# Mutations in a nanobody directed at an Acidobacteriota carrier domain

The target was a carrier domain-containing protein from Acidobacteriota.

Target sequence: MNDAFILAGIRDVARKHVGWEGPIEPDMRLVEDLSLDSIKLLTLAIEVENRFQICLDPERDHELITVRDLVAAISHQISDTQKPEEENSHRDTEDTE

Starting nanobody (both chains numbered sequentially): QVQLVESGGGLVQAGGSLRLSCAASGRTFSRSTMGWFRQAPGKEREIVGAILEVFKVTYYADSVRGRVTISRDYAQNTVYLQMNSLKPEDTAVYYCAARGAQDSGGKLVGKERVYWGQGTQVTVSS

Modelled complex:
């Protein structure tokens, strides 16, 4: 569980699934600085959850404004949700959106 | 066993309204991202709209923006899609989808990507 590892994963998701080719640094704001509209935010959330095998928790971490906020939310869920239920189910073709 | 069950579809004249419901059972989705998708004959499945709780946003596709509203009843574990000013191009099978489930203690569990309902047909006649 390493913030640099999480940030690298966010960068990979943003490049591959959101089409963001610019820098991503902790102080940057998701909407204003990364220009994420609602569909791109949806995509980012889904693909981050897939990448790290987590589910983001709006009761613990909501109103995520900056990249740092997203890193923290991911870190919390990695620490709290360590038991995978089914390892092969996430290769399903049902949802790539 | 998690189940999502859509209802409220049917035949309606252009300009009319329908309210679709998606009831979840087996596990709670009250804090989960939930959304609606549709698939018209010969077309790919497309998102209609979704509620993203962690960002406090609701997304609607451009093709339906201003004509639909997504809402939730957290106590009944149900999400709704209110559709107004329906057009023939809205004809499709509408699917409810949810990510993330909660156990009996409210803890988010599992690595399931998406749970899908079986769909409900909406047909809009001219």
């Amino acid at each position: 569980m390493n913030d640099a590892f999480i940030l690298a994963g966010i960068r990979d998701v943003a490049r591959k699934h959101v089409g963001w080719e610019g820098p991503i640094e902790p102080d940057m704001r998701l909407v204003e600085d990364l220009s994420l509209d609602s569909i791109k935010l949806l995509t980012l959330a889904i693909e981050v959850e897939n990448r790290f095998q987590i589910c983001l928790d709006p009761e613990r971490d909501h109103e995520l404004i900056t990249v740092r906020d997203l890193v923290a939310a991911i870190s919390h869920q990695i620490s709290d949700t360590q038991k995978p239920e089914e390892e092969n189910s996430h290769r399903d073709t049902e949802d790539t959106e | 066993q998690v189940q999502l069950v859509e209802s409220g579809g049917g035949l309606v004249q252009a300009g009319g309204s329908l309210r679709l419901s998606c009831a979840a059972s087996g596990r709670t989705f009250s804090r989960s991202t939930m959304g609606w998708f549709r698939q018209a004959p010969g077309k790919e499945r497309e998102i209609v709209g979704a509620i993203l709780e962690v960002f406090k946003v609701t997304y609607y596709a451009d093709s339906v923006r201003g004509r639909v509203t997504i809402s939730r009843d957290y106590a009944q574990n149900t999400v709704y899609l209110q559709m107004n000013s329906l057009k023939p191009e809205d004809t499709a099978v509408y699917y409810c989808a949810a990510r993330g489930a909660q156990d009996s203690g409210g803890k988010l569990v599992g690595k399931e990507r998406v749970y899908w309902g079986q769909g409900t047909q909406v047909t809009v006649s001219s």

All structures and binding outcomes here were computed, and none was measured in an assay.

## 1. R99D

In the nanobody's CDR3, Arg99 lay against target Ile46, formed a salt bridge with Glu49 and hydrogen-bonded to Asn50. R99D was predicted to weaken binding, and the starting design remained the parent. No reliable pose emerged, plausibly because aspartate is too short for these contacts and repels Glu49.

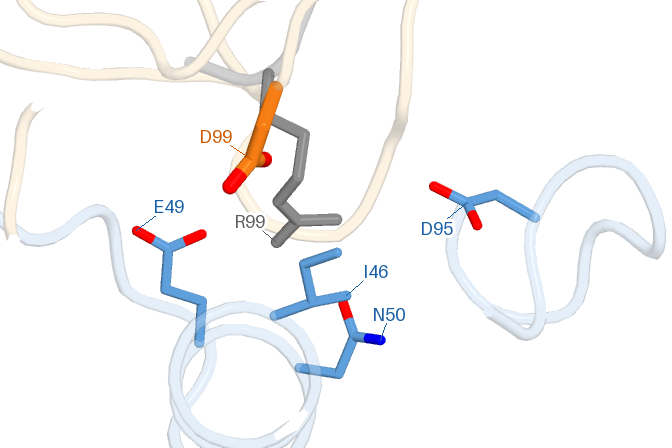
R99D (old side chain gray, new orange, target residues blue) on the parent's pose, with target Ile46, Glu49 and Asn50. Only one of the repeated predictions is pictured each time, with dashes for its possible hydrogen bonds; the description keeps to bonds found in a majority of the models.

## 2. F55W

CDR2 residue Phe55 sat among target Leu30, Leu41 and Leu64. The F55W variant ranked worse and was dropped. Its placement was uncertain, suggesting that this leucine cluster accommodates the larger indole poorly.

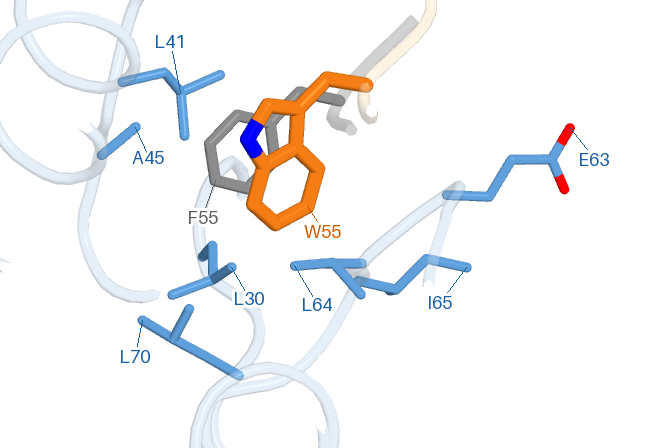
F55W on the parent's pose, with target Leu30, Leu41 and Leu64.

## 3. V54A, K107V, K111P

Val54 in CDR2 contacted target Leu56, Pro58 and Leu64. In CDR3, Lys107 grazed target Thr81 and Lys111 had no stable partner. Predicted affinity decreased, so the parent was kept. The variant docked unreliably, perhaps because alanine supplies less hydrophobic surface, although the mutations were not separated.

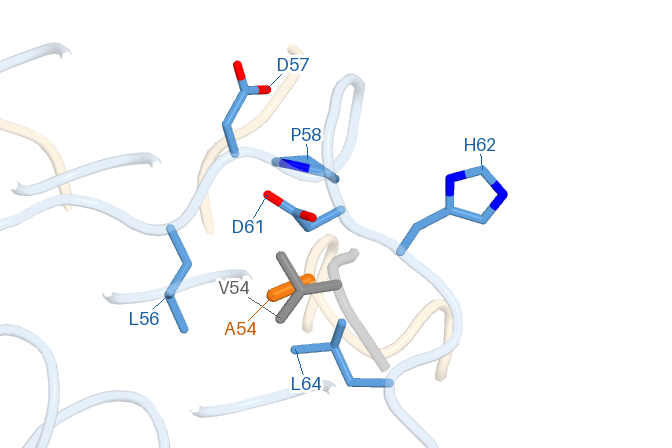
V54A on the parent's pose, with target Leu56, Pro58 and Leu64.

## 4. T33I

Thr33 in CDR1 only brushed target Leu42. T33I was predicted to strengthen binding greatly, and the variant became the parent. Ile33 packed against target Ala45 and Ile46, a nonpolar helical surface that probably suits isoleucine better than a hydroxyl. The pose shifted: nanobody Val54 gained a backbone hydrogen bond with target Leu64, while nanobody Arg31 lost its packing against target Glu59.

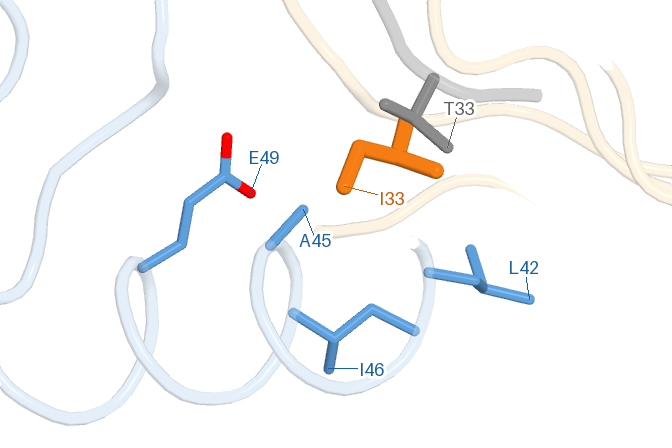
T33I with target Leu42, Ala45 and Ile46.

## 5. E53F, F55S, L108G

In CDR2, Glu53 touched target Pro58, and Phe55 now met Ala45 as well as the target's leucine cluster. CDR3 residue Leu108 rested on target Gln53. This variant ranked far worse and was discarded. It lacked a dependable pose, possibly in part because serine would leave the cluster unfilled.

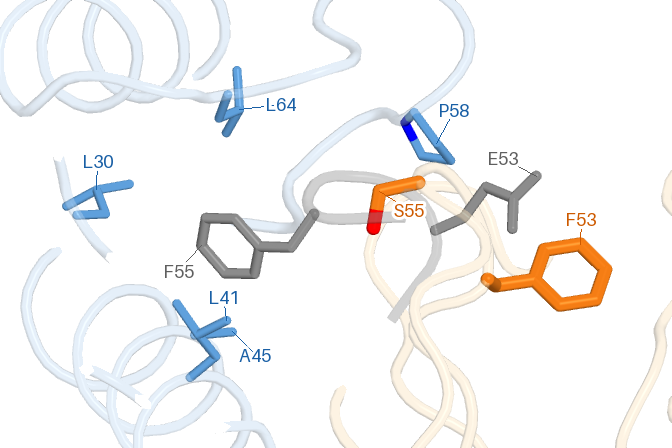
F55S and E53F on the parent's pose, with target Leu30, Leu41, Pro58 and Leu64.

## 6. S30R, L52I

Ser30 in CDR1 made no lasting contact, while Leu52 in CDR2 touched target Leu41 and Leu42. Predicted affinity increased sharply, and both mutations were carried forward. In a shifted pose, Arg30 reached target Asp57 and Ile52 retained only Leu42. A positive charge may suit this acidic loop, but neither mutation could be credited alone.

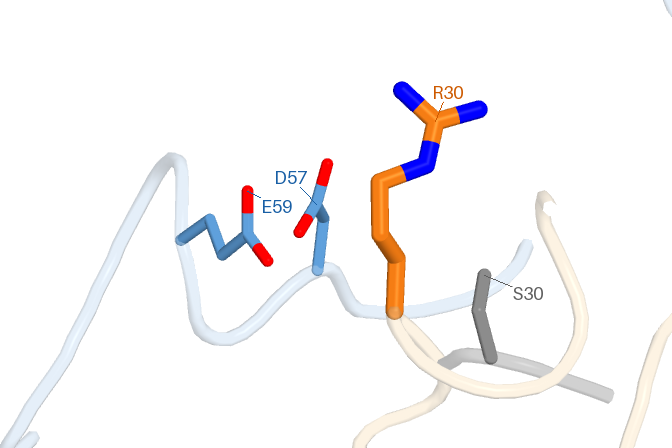
S30R with target Asp57 and Glu59.

## 7. G106H

Gly106 in CDR3 had no persistent target contact. G106H left the ranking essentially unchanged and was not adopted. The pose moved and nanobody Ala101 met target Cys55, but His106 merely skimmed target Arg60, probably too lightly to matter.

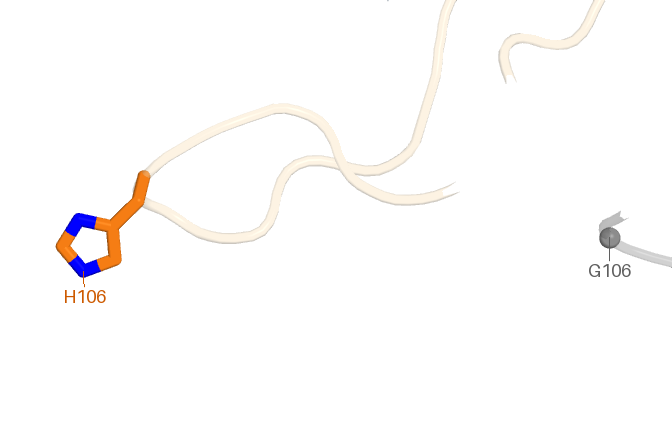
G106H, with the parent laid onto the new pose and no target residue near enough to draw.

## 8. A101V, L108P, E112P

Within CDR3, Ala101 and Leu108 lightly touched target Cys55 and Gln53, respectively, and Glu112 had no regular partner. The variant ranked better and replaced the parent.

In the altered pose, Val101 packed against target Cys55, and Pro112 against Ile54 and Cys55. Pro108 met target Asp80 and formed a backbone hydrogen bond with Gln82. Nanobody Arg30 gained packing and a hydrogen bond to the backbone of Cys55, while Ile33 lost target Ala45. Added nonpolar contact and a stiffer loop may both have contributed.

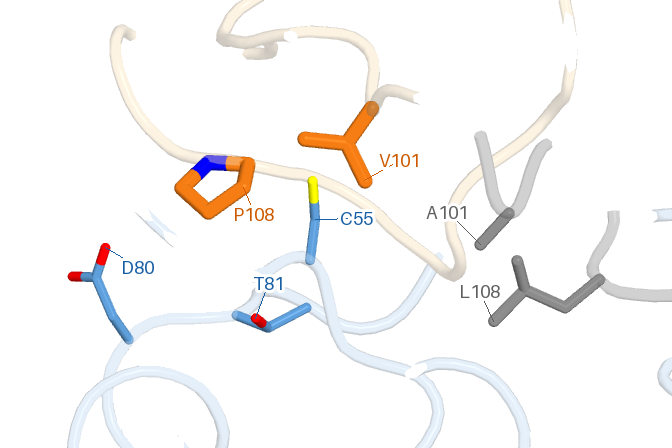
L108P and A101V, with the parent laid onto the new pose, near target Cys55, Asp80 and Thr81.

## 9. F55L, V57Y

Phe55 occupied the target's leucine cluster, and nearby Val57 in CDR2 contacted target Ser38 and Leu41. The pair was predicted to weaken binding severely and was not kept. No convincing pose was found. Leucine may fill the cluster less well than a flat ring, or tyrosine may crowd the adjacent helix.

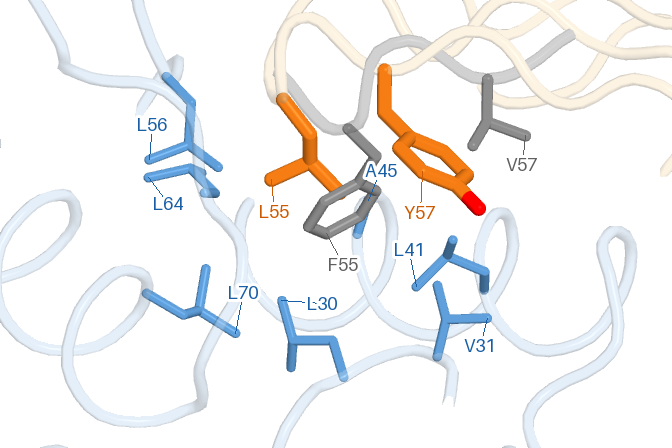
F55L and V57Y with target Leu30, Leu41, Ala45 and Leu64.

## 10. S32T, S104F, P108I

Ser32 in CDR1 hydrogen-bonded to target Glu49. In CDR3, Ser104 and Pro108 made backbone hydrogen bonds to target Gln82, and Pro108 also touched Asp80. Predicted affinity fell, and the parent stood. Thr32 kept its bond and added packing against target Glu49, Cys55 and Leu56, but Phe104 and Ile108 made no stable contacts. The CDR3 losses probably outweighed that gain.

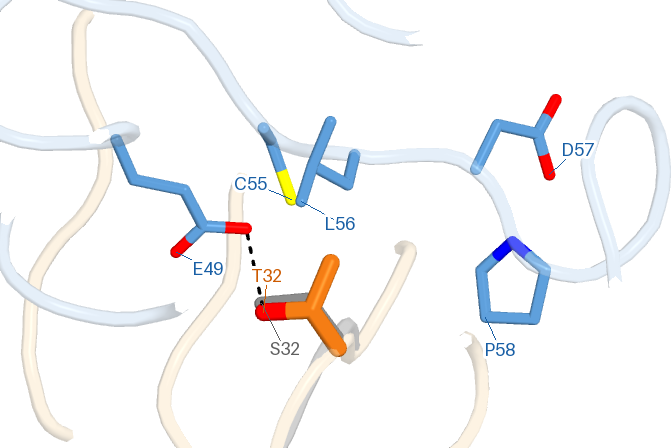
S32T with target Glu49, Cys55 and Leu56.

## 11. I52V, V54F, R99Y

Nanobody Ile52 touched target Leu42. Val54 lay against target Leu56, Pro58 and Leu64, with backbone bonds to Glu63 and Leu64, and Arg99 engaged target Ile46, Glu49 and Asn50. The variant ranked much worse and was set aside.

Val52 kept Leu42, and Phe54 added target Ala45 but lost the backbone bonds. Tyr99 packed against Ile46 and bonded to its backbone, giving up Glu49 and Asn50. As the pose shifted, nanobody Arg30 traded packing on target Cys55 and Asp57 for a salt bridge with Glu59, and Arg31 took over that packing. The lost polar contacts were a likely cost.

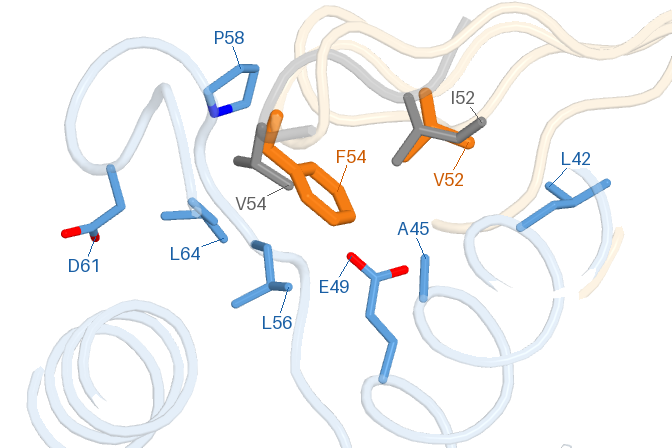
V54F and I52V with target Leu42, Ala45, Leu56, Pro58 and Leu64.

## 12. E53D, F55E, G110D

Nanobody Glu53 contacted target Pro58, Phe55 filled the leucine cluster, and Gly110 in CDR3 shared a backbone hydrogen bond with target Gln82. A large decrease in predicted affinity left the parent in place. The pose was unresolved. Burying a carboxylate among leucines would be costly, although F55E was not tested alone.

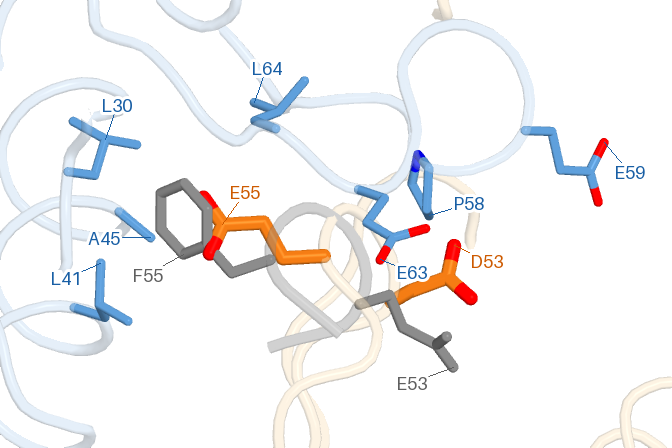
F55E and E53D on the parent's pose, with target Leu30, Leu41, Pro58 and Leu64.

## 13. S32F, F55Y, G110Q

Nanobody Ser32 bonded to target Glu49, Phe55 sat in the leucine cluster, and Gly110 paired with the backbone of target Gln82. These mutations were predicted to weaken binding markedly and were dropped. Without a trustworthy pose, the cause was unclear, since each could have disturbed an existing contact.

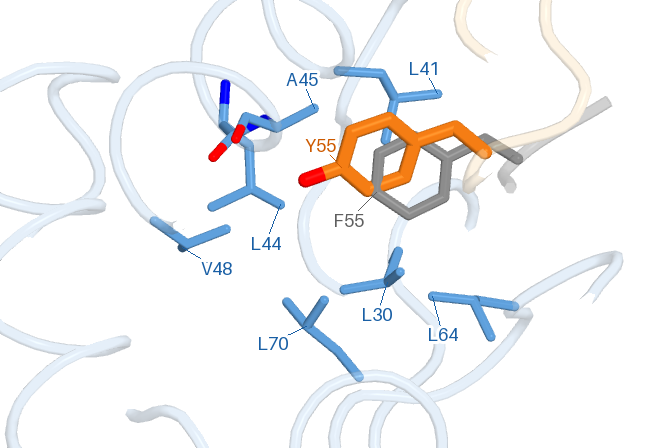
F55Y on the parent's pose, with target Leu30, Leu41, Ala45 and Leu64.

## 14. R30V, V109T

Nanobody Arg30 packed against target Cys55 and Asp57, formed a salt bridge with Asp57, and hydrogen-bonded to Gln77 and the Cys55 backbone. Val109 in CDR3 touched target Gln82 and Pro84. Predicted affinity stayed about level, and the parent was retained. Val30 kept only packing against Asp57, Thr109 disengaged, and nanobody Pro108 lost target Asp80. The contacts did not explain why these losses cost so little.

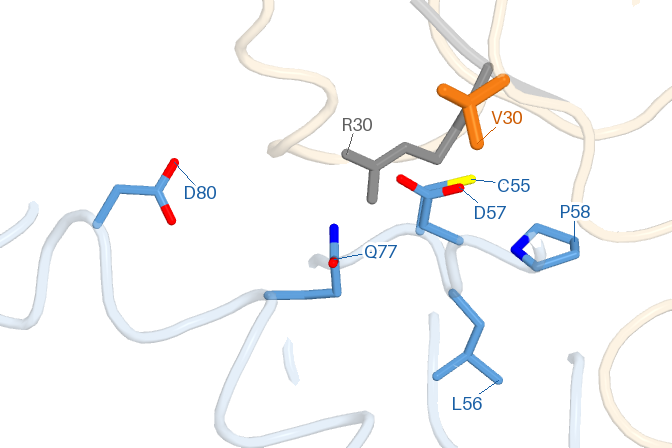
R30V with target Cys55, Asp57 and Gln77.

## 15. F55Y

Nanobody Phe55 contacted target Leu30, Leu41, Ala45 and Leu64. With F55Y alone, the variant ranked far worse and was rejected. It could not be placed reliably. One added hydroxyl was thus enough, consistent with a snug, nonpolar site and possibly accounting for variant 13.

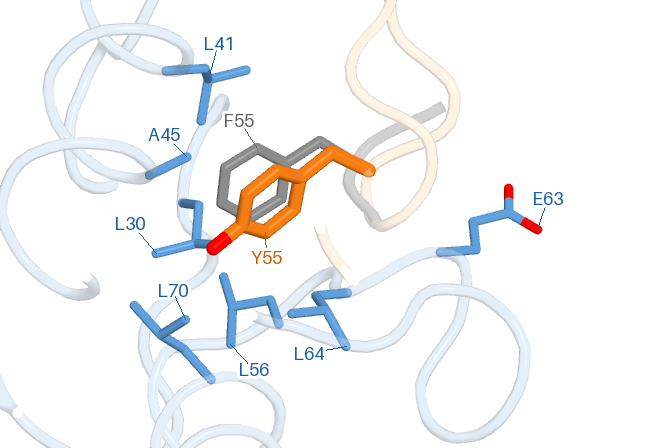
F55Y on the parent's pose, among target Leu30, Leu41, Ala45 and Leu64.

## 16. V114E

Val114 in CDR3 touched Thr96 in the target's tail. V114E made little difference to predicted binding, so the parent was kept. Glu114 found no steady partner, suggesting that the tail contact mattered little. Nanobody Arg99 and Pro112 gained packing against target Glu49 and Gln53, respectively, while Arg30 lost target Cys55 and Gln77.

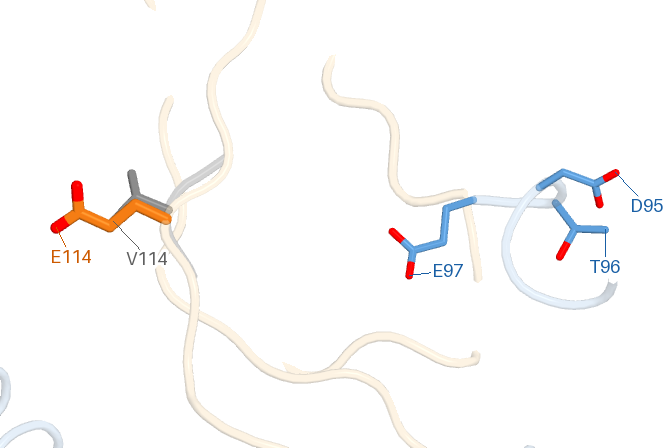
V114E with target Asp95, Thr96 and Glu97.

## Final design and target preferences

Variant 8 was the best design, carrying S30R, T33I, L52I, A101V, L108P and E112P. It ranked far better than the start, and its interface was modelled with confidence.

Final sequence: QVQLVESGGGLVQAGGSLRLSCAASGRTFRRSIMGWFRQAPGKEREIVGAIIEVFKVTYYADSVRGRVTISRDYAQNTVYLQMNSLKPEDTAVYYCAARGVQDSGGKPVGKPRVYWGQGTQVTVSS

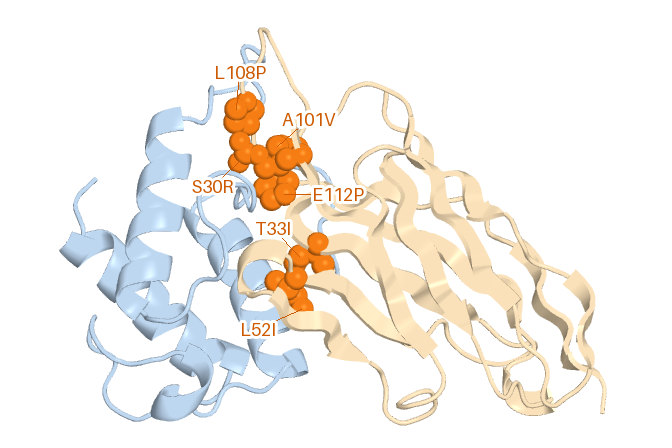
The final complex, with the target pale blue, the nanobody pale orange and mutated side chains as orange spheres.

The predictions favored a hydrophobic center, with nanobody Phe55 among target Leu30, Leu41, Ala45 and Leu64, and Ile33 against target Leu42 and Ile46. Every variant replacing Phe55 ranked worse, though only tryptophan and tyrosine were tested alone. Valine appeared suitable at nanobody position 54, packing beside target Leu56 and Pro58 while preserving backbone hydrogen bonds. Around this center, the predictions favored nanobody Arg99 facing target Glu49 and, as a group, Val101, Pro108 and Pro112, which brought CDR3 against target Cys55 and Gln82. Arg30 and Ile52 helped as a pair, but nanobody positions 30, 106, 109 and 114 appeared tolerant.

The predictions argued against changing the size or polarity of nanobody residue 55, placing an acid at 99, and, less certainly, disrupting the backbone pairing of CDR2 and CDR3 with the target.